# Reading substitutions in a minibinder against an RNA 2',3'-cyclic phosphodiesterase

The target, RNA 2',3'-cyclic phosphodiesterase from Paraliobacillus ryukyuensis: MTENAHYFLAIPLPHHIKEWVRKQQNLFLNYGKLTYKHVVDSADFHITLKFLGAMSPTIIDELMNVLKIQVISSPFQLTIGGIGFFGLENHPRVSWLNVEKNEALINLYNQIEQVTLNNGFQQEKRAYQPHITLTKKWVKGDFDPSTYEEVQQVINEIKSISVTQMVLYQVKPQLTPRYQLVDTIRF

The starting 64-residue binder: MKVKPRMAEGLKELIEKDKSNDMLYDFYLRQLVRAVRAGSDKAFASNLYVFEANFGPLPDSILQ

The site combined strand residues of the target, including H6, F51 and F86, with loop residues such as R126, P173 and Q174. The binder met it mainly through helices 2 and 3 and the loop preceding helix 2.

All structures and binding effects here were computed, not measured. Each variant was compared with the reference, the best design up to that point.

## 1. D18S

As long as D18S was included, the binder was predicted to underperform the reference. Loop residue D18 had formed a salt bridge and a backbone hydrogen bond with target R126. Serine, short and uncharged, only grazed that arginine, suggesting that the charge pairing mattered.

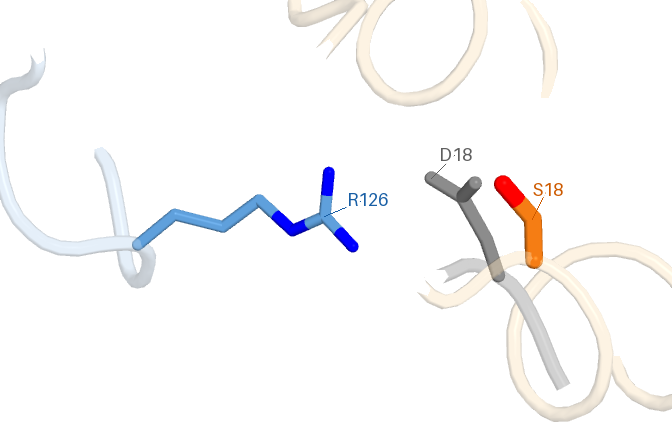
D18S beside target R126, with the old side chain gray, the new one orange and target residues blue. These views use one predicted model apiece and draw its polar contacts as dashes; a bond that most other predictions lack is treated as absent in the text.

## 2. P57D

For P57D, predicted binding was much higher. Neither residue at this loop position made lasting contact with the target, so the effect was presumably indirect, perhaps through backbone freedom or added negative charge. Elsewhere, binder D18 gained a salt bridge to target R93, S20 a backbone hydrogen bond to target R126, and N21 contact with target A127. This variant became the reference.

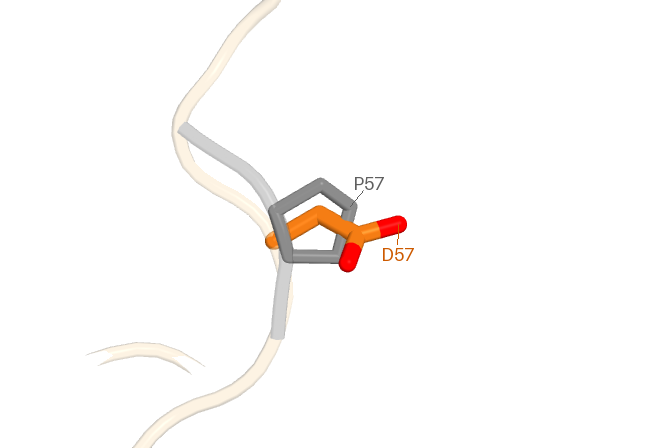
P57D, with no target residue near enough to draw.

## 3. N21W

N21W was annotated as probably a much worse binder. Loop residue N21 had rested against target A127 and Q129; tryptophan kept only Q129. Binder I15 and D18 lost their backbone hydrogen bonds to target R126, and D22 its salt bridge to target R93, as though the bulky ring had displaced the loop.

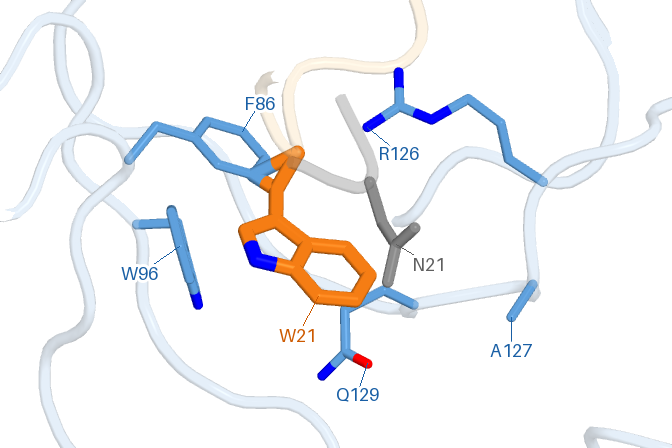
N21W among target F86, W96, R126, A127 and Q129.

## 4. S20P

In summary, S20P was a large predicted setback. Proline kept this loop position's backbone hydrogen bond to target R126 but lost contact with target F86. Binder I15 and D18 also lost their backbone bonds to R126. Proline restricts backbone angles and may have bent the loop out of register.

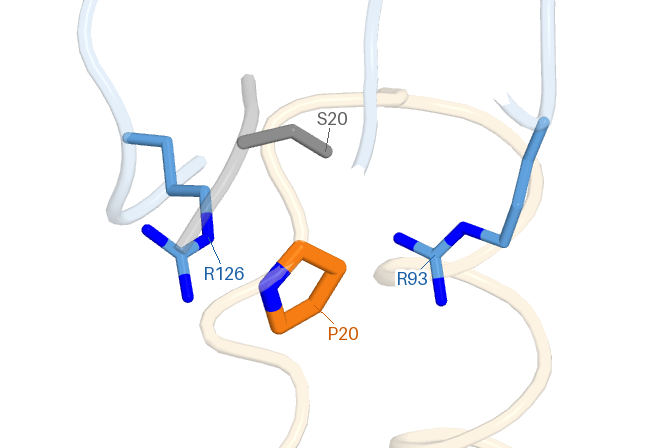
S20P near target R93 and R126, with the old binder overlaid on the new pose.

## 5. N21P

Given N21P, the binder was expected to bind far worse. Asparagine had touched target A127 and Q129, but the proline variant could not be placed reliably, so no contacts explained the result. The loop may not have tolerated a rigid residue lacking a backbone NH.

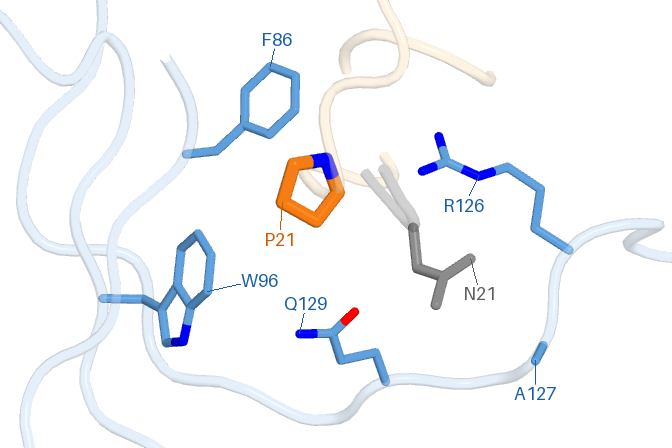
N21P with target F86, W96, R126, A127 and Q129.

## 6. Y49V

Taken alone, Y49V was predicted to bind much less tightly than the reference. From helix 3, tyrosine had lain against target P173 and Q174 and hydrogen-bonded to Q174. Valine reached only P173, and contacts shifted in the binder's distant loop. The site apparently favored tyrosine's reach and hydrogen bonding.

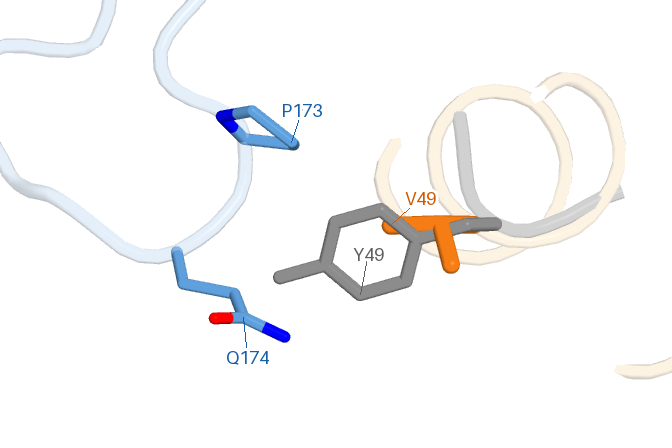
Y49V beside target P173 and Q174.

## 7. D22N

With D22N in place, the binder was predicted to fall far behind the reference. Loop residue D22 had contacted target F86 and R93, forming a salt bridge with the latter. Asparagine merely brushed target V94, and neighboring loop contacts weakened. Since the two side chains are similar in size, the missing charge was the likely cause.

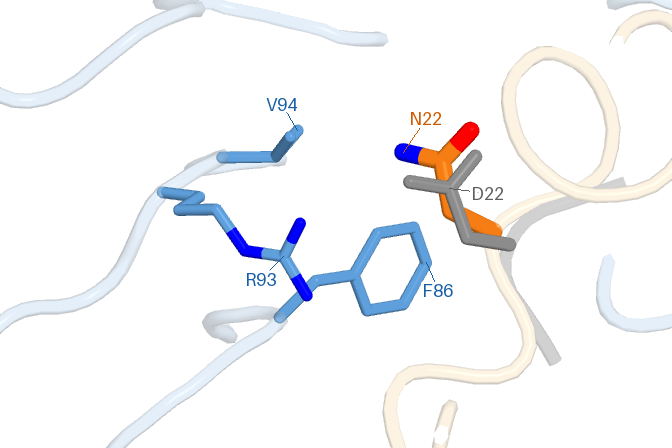
D22N near target F86, R93 and V94.

## 8. N21T

For N21T, computed binding was lower. Threonine traded steady contact with target A127 and Q129 for glancing touches there and at target F86 and R126. Large, rigid and branched replacements had all fared worse, suggesting that asparagine's particular shape suited this loop.

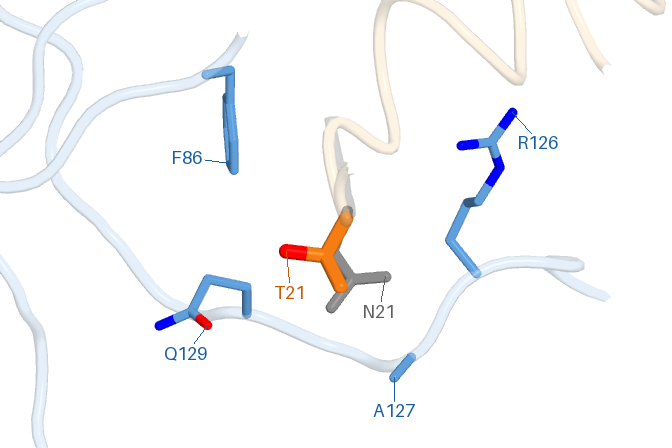
N21T among target F86, R126, A127 and Q129.

## 9. L24Q

L24Q was annotated as probably a better binder. In helix 2, glutamine preserved leucine's packing against target F51 and added a hydrogen bond to target K136, while binder M23 gained contact with target T48. A polar tip on a nonpolar stem plausibly suited a spot bordered by both an aromatic ring and a lysine. L24Q joined P57D in the reference.

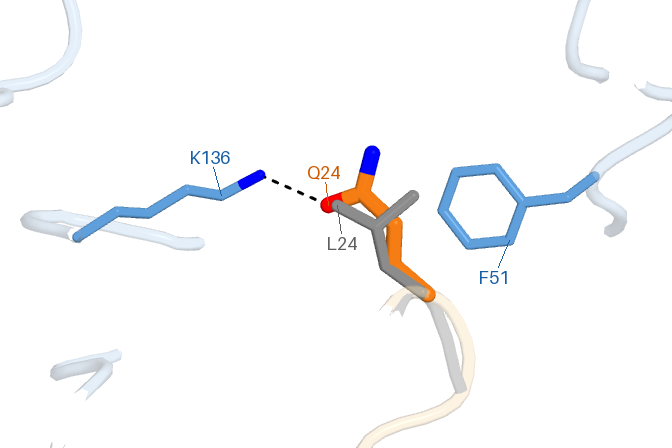
L24Q beside target F51 and K136.

## 10. R30K

Overall, R30K amounted to a neutral change in the predictions. The helix 2 arginine had leaned on target K125 while lying near the like-charged target R126. Lysine hardly reached K125, but binder D18 gained a salt bridge to R126, possibly offsetting that loss. R30 stayed.

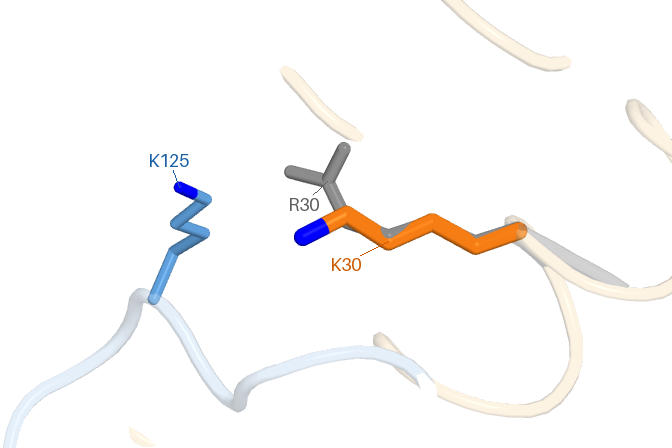
R30K beside target K125.

## 11. Y25E

If given Y25E, the binder was expected to bind much worse. The helix 2 tyrosine had packed against target R93, and glutamate formed a salt bridge there instead. Despite new contacts elsewhere, binder I15 and S20 lost their backbone bonds to target R126. The ring may have supported the loop in a way that a charge pair could not.

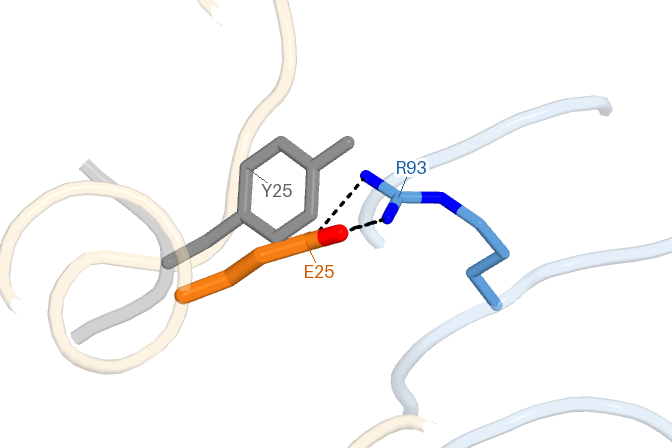
Y25E beside target R93.

## 12. K19R

On its own, K19R was modelled as binding about as tightly as the reference. Both positive side chains only skimmed target R126 from the loop, consistent with a peripheral position. K19 stayed.

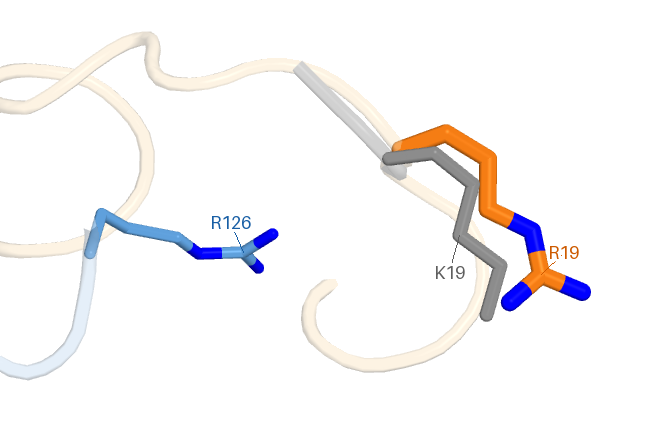
K19R near target R126.

## 13. N54H

With N54H included, the binder was predicted to track the reference closely. In helix 3, histidine kept asparagine's packing against target K136 but hydrogen-bonded to target Y179 instead of K136. The exchange appeared to be even, and N54 stayed.

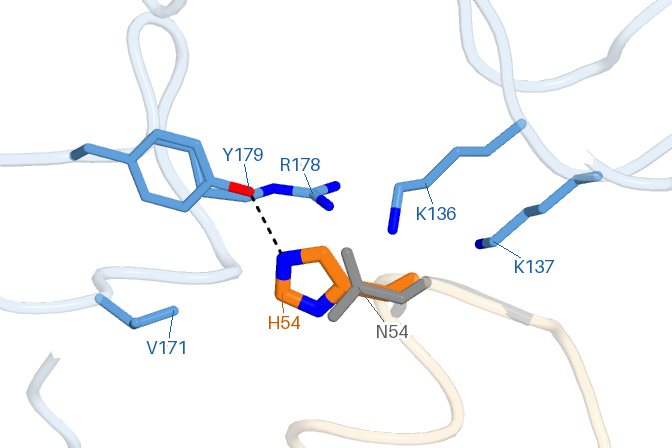
N54H among target K136, K137, V171, R178 and Y179.

## 14. D26E

For D26E, predicted binding was lower. Glutamate kept this helix 2 position's salt bridge to target R126 and escaped the nearby like charge of target E124. However, binder N21 lost contact with target A127, and M23 with target T48. The extra methylene may have nudged the surrounding interface out of place.

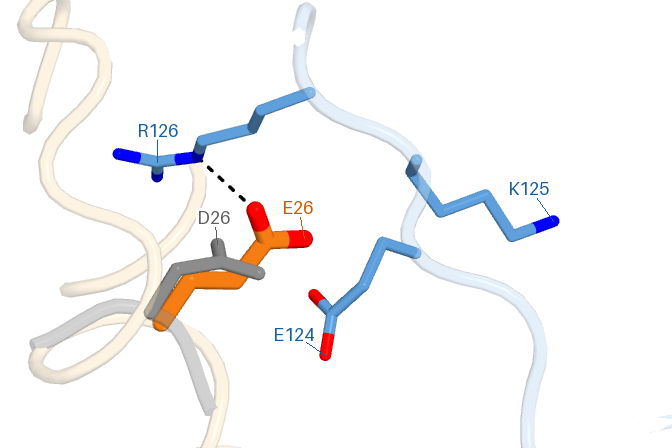
D26E near target E124, K125 and R126.

## 15. N54W

N54W was annotated as probably a worse binder. Like histidine, tryptophan touched target K136 and moved its hydrogen bond to target Y179, and it also packed against Y179 and target V171. But binder E52 and A53 lost backbone hydrogen bonds to target K137, and F55 left target R93. The larger ring seemingly pushed the end of helix 3 away.

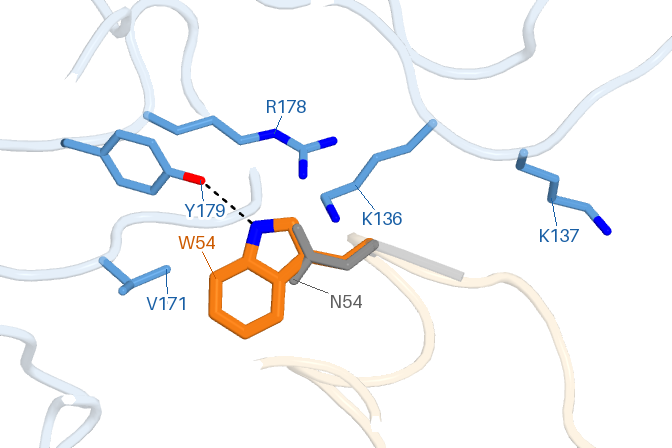
N54W among target K136, K137, V171, R178 and Y179.

## 16. E52P

In short, E52P was a major predicted setback. The backbone of E52 had hydrogen-bonded to target K137, whereas proline held no stable contact, and the binder's loop contacts rearranged. Proline cannot donate a helical hydrogen bond and probably distorted helix 3.

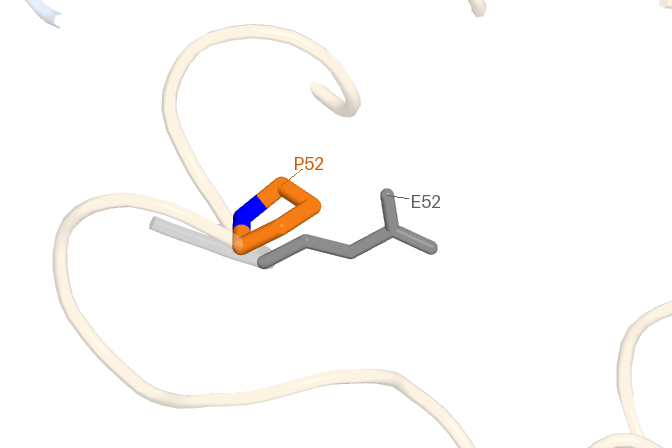
E52P, with no target residue within drawing range.

## What the target favored

The best design carried P57D and L24Q. It was predicted to bind far better than the start, with a confidently modelled interface.

Its sequence: MKVKPRMAEGLKELIEKDKSNDMQYDFYLRQLVRAVRAGSDKAFASNLYVFEANFGDLPDSILQ

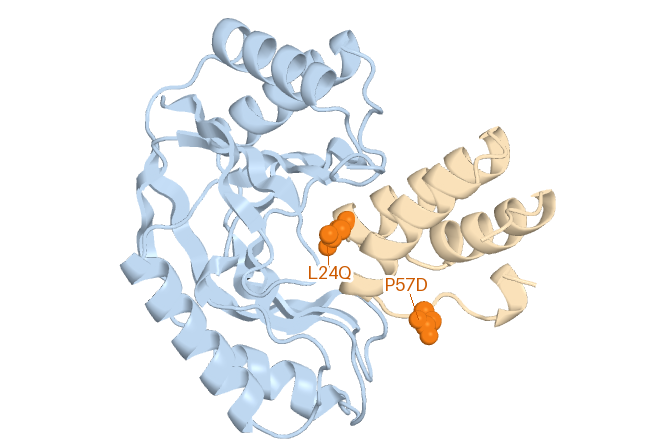
The final complex, with the target pale blue, the binder pale orange and the substituted side chains as orange spheres.

The predictions favored aspartates at binder positions 18, 22 and 26, facing target R93 and R126, and a loop with S20 and N21 that kept its backbone bonds to R126. They also favored glutamine at 24 between target F51 and K136, tyrosine at 25 against target R93, tyrosine at 49 against target P173 and Q174, and aspartate at 57, away from the interface.

Binder M23 and F27 covered target F51, while Y28, S46 and V50 met target H6, although these positions went untested. Positions 19 and 30 tolerated either lysine or arginine, and 54 either asparagine or histidine.

The predictions argued against proline at 20, 21 or 52, tryptophan at 21 or 54, neutralizing D18 or D22, and lengthening D26. A new salt bridge or broader packing did not pay when backbone hydrogen bonds to target R126 or K137 were lost along with it.